Side-chain substitutions in a minibinder against BetI

The target was BetI, a transcriptional regulator from Rhodospirillales. Its binding site was a helical surface on which nonpolar side chains lay among acidic and other polar ones. All structures and effects on binding described here were predicted by computation, and none was measured.

The target sequence was: MSRELAKEARRRQLIEATIDGIARKGFTELKIADVAQEAGLSVGIVNFYFKSKDALLIATFKHLVEDYEQHMQAILAKAGKSAAAQLDAMIEADFARTHANRKQVTVWYAFWGETRWRPEFLKLCADLSTSFQIATTETFQALIDEGGYQGLDAGLIARGFNAMIDGLWLDMLLNPKQTDRDTAKASVRAFLAGLFPREFGGKVAAANGNAAA

The starting binder, 67 residues long, was: PALGAYTAMKLLEKAADYKKKAEETGDPKYARKFKDLLARARKALEYMKDFDPKNYKKLLKELEALE

Co-folded model of the target and the binder:
Amino acid sequence: MSRELAKEARRRQLIEATIDGIARKGFTELKIADVAQEAGLSVGIVNFYFKSKDALLIATFKHLVEDYEQHMQAILAKAGKSAAAQLDAMIEADFARTHANRKQVTVWYAFWGETRWRPEFLKLCADLSTSFQIATTETFQALIDEGGYQGLDAGLIARGFNAMIDGLWLDMLLNPKQTDRDTAKASVRAFLAGLFPREFGGKVAAANGNAAA
Amino acid sequence: PALGAYTAMKLLEKAADYKKKAEETGDPKYARKFKDLLARARKALEYMKDFDPKNYKKLLKELEALE
Repeated sequence: MSRELAKEARRRQLIEATIDGIARKGFTELKIADVAQEAGLSVGIVNFYFKSKDALLIATFKHLVEDYEQHMQAILAKAGKSAAAQLDAMIEADFARTHANRKQVTVWYAFWGETRWRPEFLKLCADLSTSFQIATTETFQALIDEGGYQGLDAGLIARGFNAMIDGLWLDMLLNPKQTDRDTAKASVRAFLAGLFPREFGGKVAAANGNAAA
Repeated sequence: PALGAYTAMKLLEKAADYKKKAEETGDPKYARKFKDLLARARKALEYMKDFDPKNYKKLLKELEALE
């Protein structure tokens, strides 16, 4: 194993331990010693890889952002070509068990809560938000075009869609007995059925790319 | 790889298809769709410049080849 591969594996181990630590103790109370304990490593090893708690936290959030983008991209690449199939895949990706479980949602909201005081976190959030706004706007525009809808603003719909996803993530955190991943997805699809009844009001057409009119 | 890069790539692929249809048919609706998609691809590239400069440069070259 190359030295660089081993170093990256250790960094990922420490990042995952940090995610676990934040989920268990919260952002403010987490210490380097807690990360060492979560990882089964010495404090000295953690300090070797990360010069400060801030450096570790920045690396952790960067990893979360990059991992989420890769997750979404992979699912969209495998989905059907129609705008409706792409949008359905986005919903499934946003509420996938691997990326929208209680640990993940807790950790994301902990980082989001720090953005006011941490410019590095704010930039990561803003870049991710911009990336998703672009992708969802283009998907909604394609859906509008394919369906022949008139008078709809894809950018405004995309903004509302992305805000609804975030709000449902928050609701899963605050009201876990009432809102889980399945009911959250059902809520999103209910709103989409109102805007796009032909595509989401009943059966999803098995279009082979001919949906683009 | 950023989601914005994936989106810009898909917009450029679609723009190339409409450019071909416009050349084959002479129908002005395809030329308008080509122009619209190209403008949207350029906007998507603008947003990714700072956080994915490698893909920005690659996709900008592809966009310019279509113009």

The binder met the target mainly through two helices. On helix 1, Leu3 lay against the target's Met72, Phe132 and Ala135, and the backbone of Gly4 hydrogen-bonded to target Ser131. Binder Tyr6 rested on target Gln73, Leu76 and Ala77, and binder Thr7 on target Ile134, Ala135 and Glu138. From helix 2, Arg40, Tyr47 and Phe51 reached the stretch of target between Asp127 and Glu138. Each trial altered the best design so far, called the incumbent, and was judged against it.

In trial 1, Leu11Asn seemed to leave predicted affinity about where it was. The leucine, on helix 1, had leaned against target Glu138, and the asparagine hydrogen-bonded to that residue instead. The backbone of binder Leu3 also gained a hydrogen bond to target Glu69. The new polar contacts may only have repaid the lost packing, and the starting design was retained.

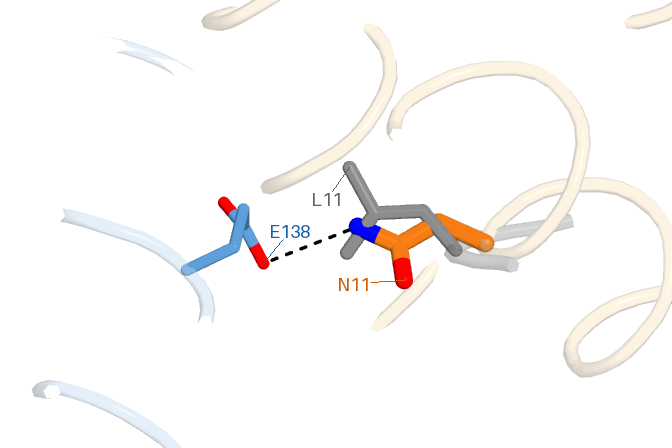
Leu11Asn beside target Glu138, with the old side chain in gray, the new one in orange and the target residue in blue. These views use one predicted model apiece and draw its polar contacts as dashes; only those that persist from model to model count as bonds in the text.

With Arg40Pro in place in trial 2, the binder was predicted to bind less well. The arginine had formed a salt bridge with target Glu138, whereas the variant could not be placed reliably on the target. Proline has no charge and lacks the backbone NH that a helix uses, so either loss could have been responsible.

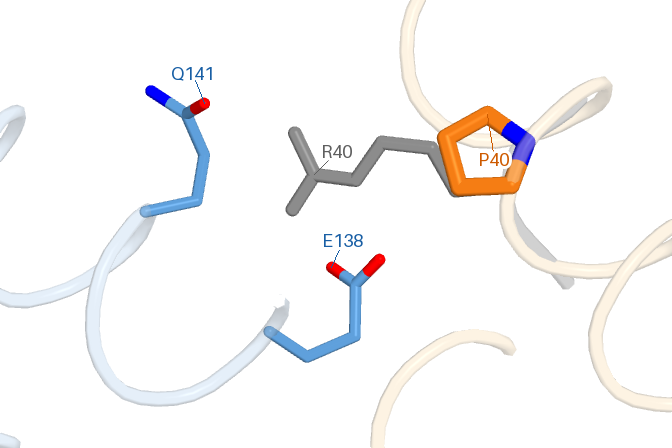
Arg40Pro laid onto the incumbent's pose, near target Glu138 and Gln141.

Carrying Leu3Trp, Arg40Lys and Tyr47Trp, the binder of trial 3 was modelled as binding worse than the incumbent. Its position on the target was uncertain. Lysine preserved the charge that had faced target Glu138, but two bulky indoles replaced side chains already in contact with the target. Crowding was a possible cause, although no single substitution could be blamed.

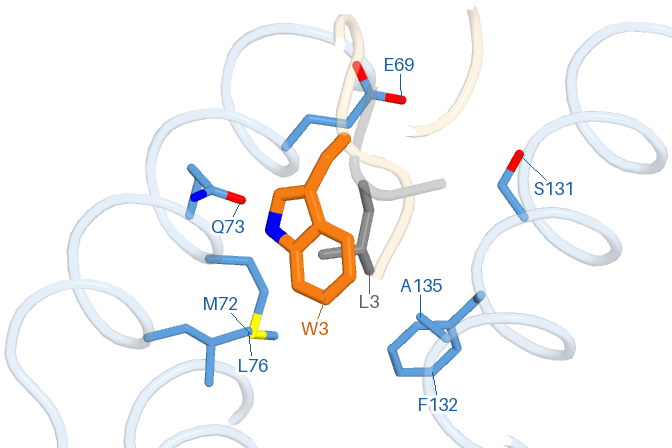
Leu3Trp among target residues including Met72, Phe132 and Ala135.

In trial 4, grafting Tyr47Gln onto the incumbent greatly improved its predicted grip. The tyrosine on helix 2 had touched target Thr130 and Ile134, and the glutamine kept only Ile134. A slimmer, more flexible side chain may have let the binder settle more comfortably. The backbone bond from binder Leu3 to target Glu69 appeared again, but it had accompanied no gain in trial 1, so the contacts did not fully explain the result. This variant became the incumbent.

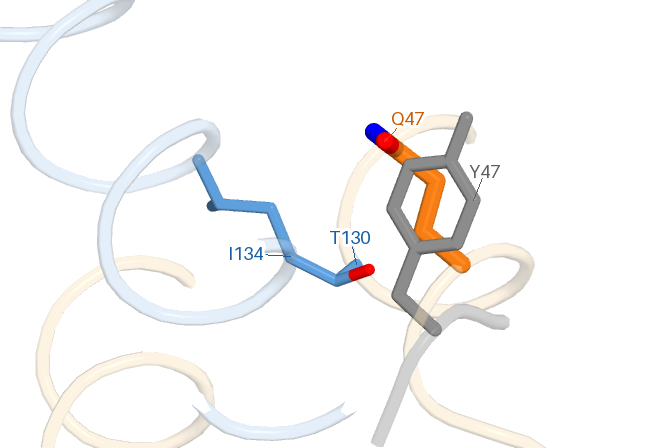
Tyr47Gln beside target Thr130 and Ile134.

After Ala2Pro, Arg40Gln and Gln47His in trial 5, computed binding deteriorated sharply. In the incumbent, Arg40 now formed salt bridges with target Glu138 and Asp145 and lay against Gln141. Neutral glutamine could not have supplied that charge pairing. However, the variant gave no dependable model of the complex, and the other two substitutions may have contributed.

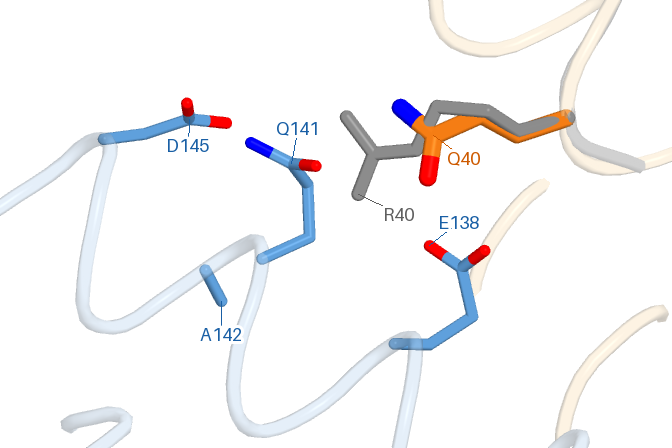
Arg40Gln laid onto the incumbent's pose, with target Glu138, Gln141, Ala142 and Asp145.

Trial 6 gave reason to expect that Leu11Phe made binding much weaker. Leucine had rested against target Glu138, and with phenylalanine no clear binding arrangement emerged. A large, rigid ring was perhaps hard to accommodate beside a glutamate that also met binder Thr7 and Arg40.

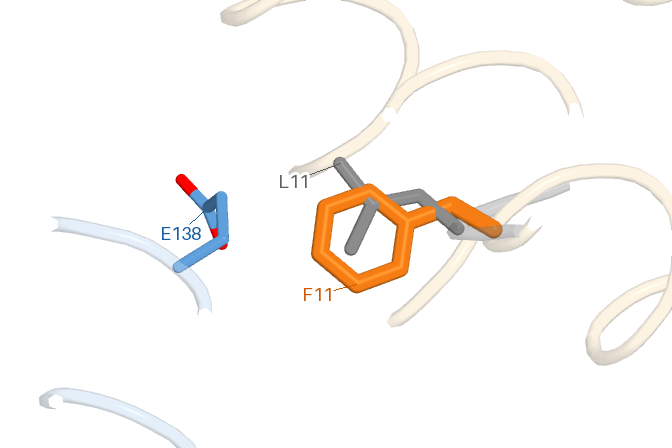
Leu11Phe next to target Glu138.

In trial 7, Leu3Gln, Lys10Ser and Phe51Tyr together appeared to leave predicted affinity far lower. Leu3 had occupied the target's nonpolar patch, Phe51 had lain against target Asp127 and Thr130, and Lys10 had made no lasting contact. The new contacts could not be established. Putting a polar amide into a hydrophobic site was a likely penalty, but it was not tested alone.

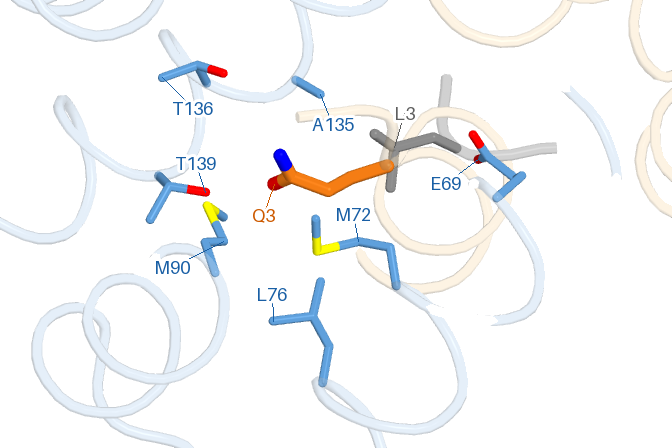
Leu3Gln with target residues including Glu69, Met72, Leu76 and Ala135.

With Leu11Ala, Arg40His and Gln47Met in place in trial 8, the binder was expected to bind much worse. The original side chains had between them engaged target Ile134, Glu138, Gln141 and Asp145, and the variant's placement was unresolved. Alanine offers little surface for packing, and histidine is shorter than arginine and mostly uncharged at neutral pH, so several losses may have combined.

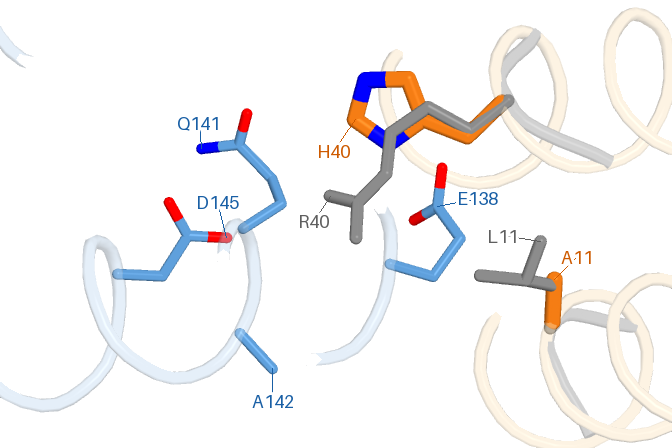
Arg40His and Leu11Ala laid onto the incumbent's pose, with target Glu138, Gln141, Ala142 and Asp145.

Carrying Leu11Arg, the binder of trial 9 was predicted to bind far worse than the incumbent. A positive charge might have seemed a natural partner for target Glu138, which the leucine had touched, yet no trustworthy complex resulted. That glutamate was already paired with binder Arg40, which a second arginine could have crowded or repelled. Together with the asparagine and phenylalanine variants, this suggested that modest size mattered at position 11.

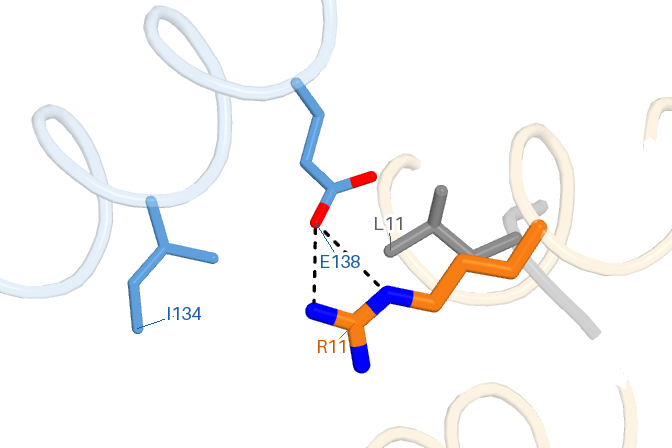
Leu11Arg near target Ile134 and Glu138.

In trial 10, introducing Arg40Thr into the incumbent greatly loosened its modelled grip. The bound geometry was left in doubt, but a short, neutral threonine could not have reproduced the salt bridges to target Glu138 and Asp145. Its branched side chain also suits helices poorly. Because this substitution came alone, it supported the importance of the arginine directly.

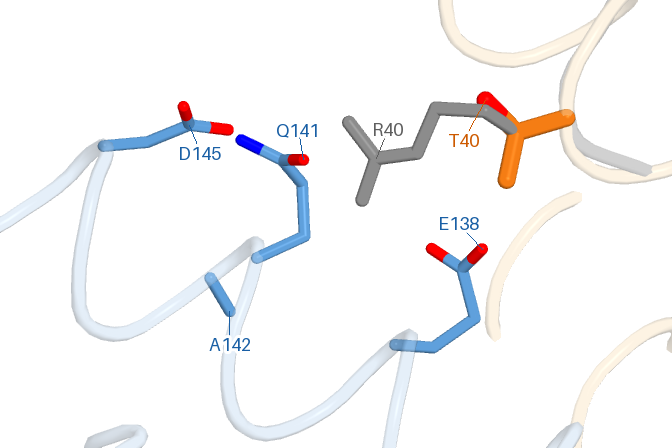
Arg40Thr laid onto the incumbent's pose, with target Glu138, Gln141, Ala142 and Asp145.

Predicted binding after Ala2Thr, in trial 11, improved. The alanine, in the binder's N-terminal loop, had only grazed target Glu69 and Gln73. Threonine brushed the same residues and Ser131 as well. It may have filled the edge of the interface a little better, though such light contacts were a thin explanation. Thr2 joined Gln47 in the incumbent.

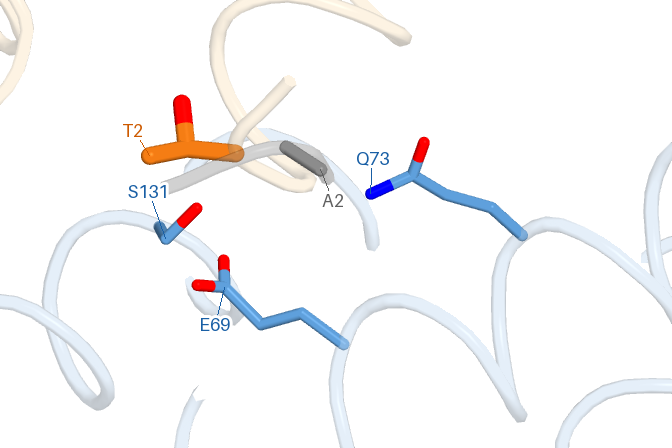
Ala2Thr with target Glu69, Gln73 and Ser131.

Trial 12 gave reason to expect that Glu64Lys made binding neither appreciably stronger nor weaker. The position lay on helix 3 of the binder, where neither side chain kept in contact with the target. The charge reversal was presumably too remote to matter, and it was not carried forward.

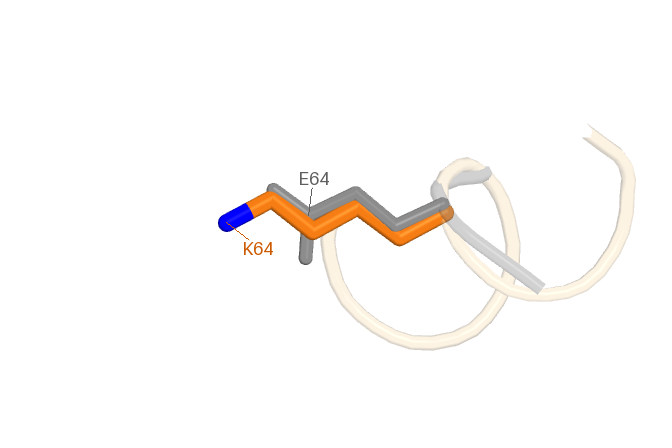
Glu64Lys, with no target residue near enough to be drawn.

In trial 13, Leu3His seemed to leave computed affinity much lower. Histidine still met target Glu69, Met72 and Phe132, and it hydrogen-bonded to the Glu69 backbone, but it touched Gln73 in place of Ala135. Nearby, binder Tyr6 lost its packing against target Gln73 and Leu76. The flat, polar ring apparently fitted the patch less well than leucine and disturbed its neighbour on the helix.

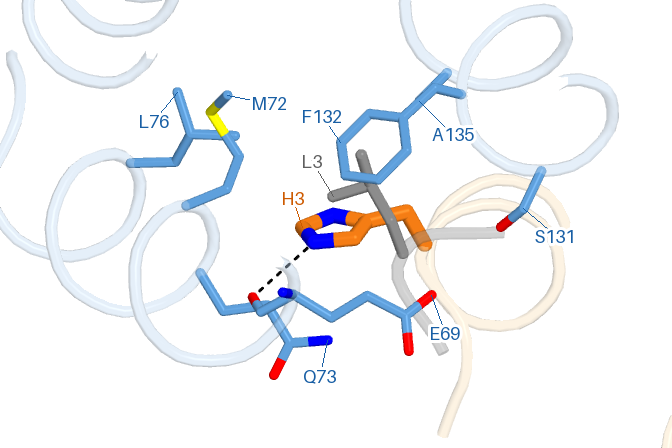
Leu3His among target residues including Glu69, Met72, Gln73, Phe132 and Ala135.

With Pro1Met, Gln47Lys and Met48Phe in place in trial 14, the binder was predicted to bind better. Met1 preserved the backbone hydrogen bond to target Gln73, and Lys47 preserved the contact with target Ile134. Phe48, on helix 2, settled against Ile134, which the methionine had scarcely reached. Fuller cover of this hydrophobic residue was a plausible explanation, but the three effects were not separated. All three substitutions entered the incumbent.

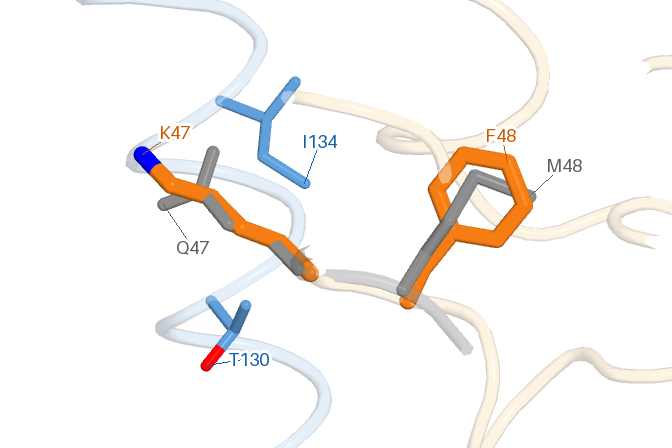
Gln47Lys and Met48Phe beside target Thr130 and Ile134.

Carrying Leu3Tyr, Arg40His and Lys47Ser, the binder of trial 15 was modelled as binding far worse than the incumbent. No reliable orientation on the target was found. The substitutions had removed the leucine from the target's nonpolar patch, the arginine from its acidic partners and the long side chain at position 47 from target Ile134. Any of these losses could have contributed.

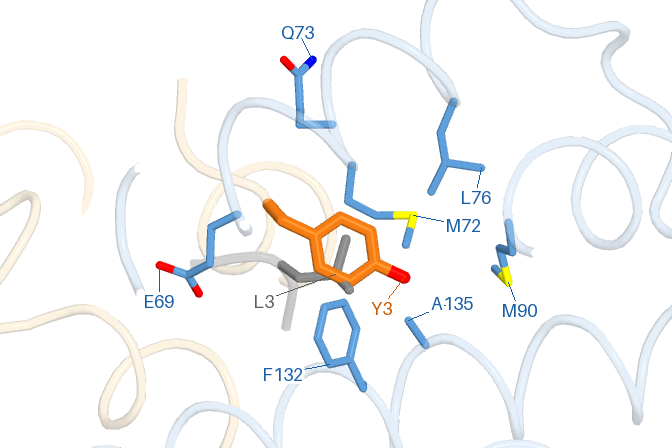
Leu3Tyr among target residues including Met72, Leu76, Phe132 and Ala135.

In trial 16, grafting Thr2Tyr onto the incumbent severely loosened its predicted grip. Threonine had by then come to rest against target Glu69, and tyrosine contacted both Glu69 and Ser131. However, binder Leu3 lost its packing against target Glu69, and binder Tyr6 no longer rested on target Leu76. The large ring seemed to have won its contact by displacing the start of helix 1, and the incumbent stood.

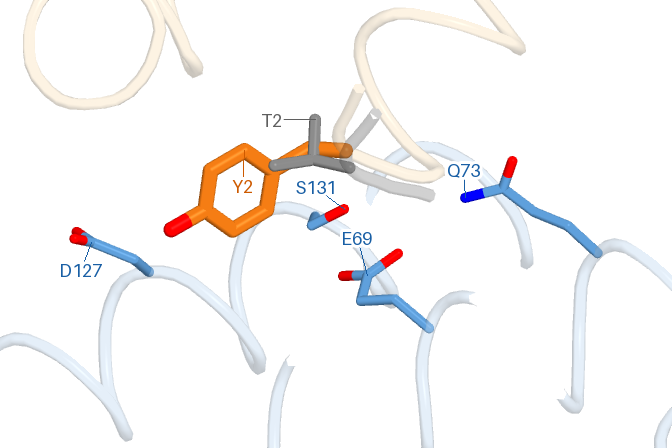
Thr2Tyr with target Glu69, Gln73, Asp127 and Ser131.

The best design overall was that of trial 14, which differed from the start by Pro1Met, Ala2Thr, Tyr47Lys and Met48Phe. It was predicted to bind far better than the starting design, and its interface was modelled with confidence.

Its sequence was: MTLGAYTAMKLLEKAADYKKKAEETGDPKYARKFKDLLARARKALEKFKDFDPKNYKKLLKELEALE

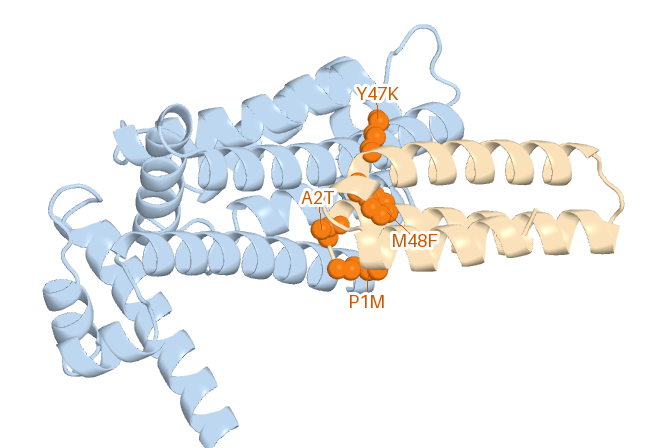
The whole final complex, with the target in pale blue, the binder in pale orange and the side chains that differ from the start as orange spheres.

Against this target, the predictions favored a binder with one hydrophobic anchor and one charged anchor. The first was Leu3, an aliphatic side chain seated on target Met72, Phe132 and Ala135. The second was Arg40, long and positive enough to pair with both Glu138 and Asp145 of the target. Every variant that replaced either fared worse, although many carried other substitutions too. Binder Gly4, Tyr6, Thr7 and Phe51 supplied further contacts but were never varied alone. Binder Asp36 sat near the like charge of target Asp145, a possible liability that went untested.

Around the anchors, the predictions favored a small threonine at position 2 and a side chain of moderate size, such as leucine, at position 11. Over target Ile134 they favored a long, flexible residue at position 47, either glutamine or, in company with Met1 and Phe48, lysine. They argued against polar or aromatic replacements for Leu3, shorter or neutral replacements for Arg40, tyrosine at position 2 or 47, and large side chains at position 11, even one with a charge complementary to the target's.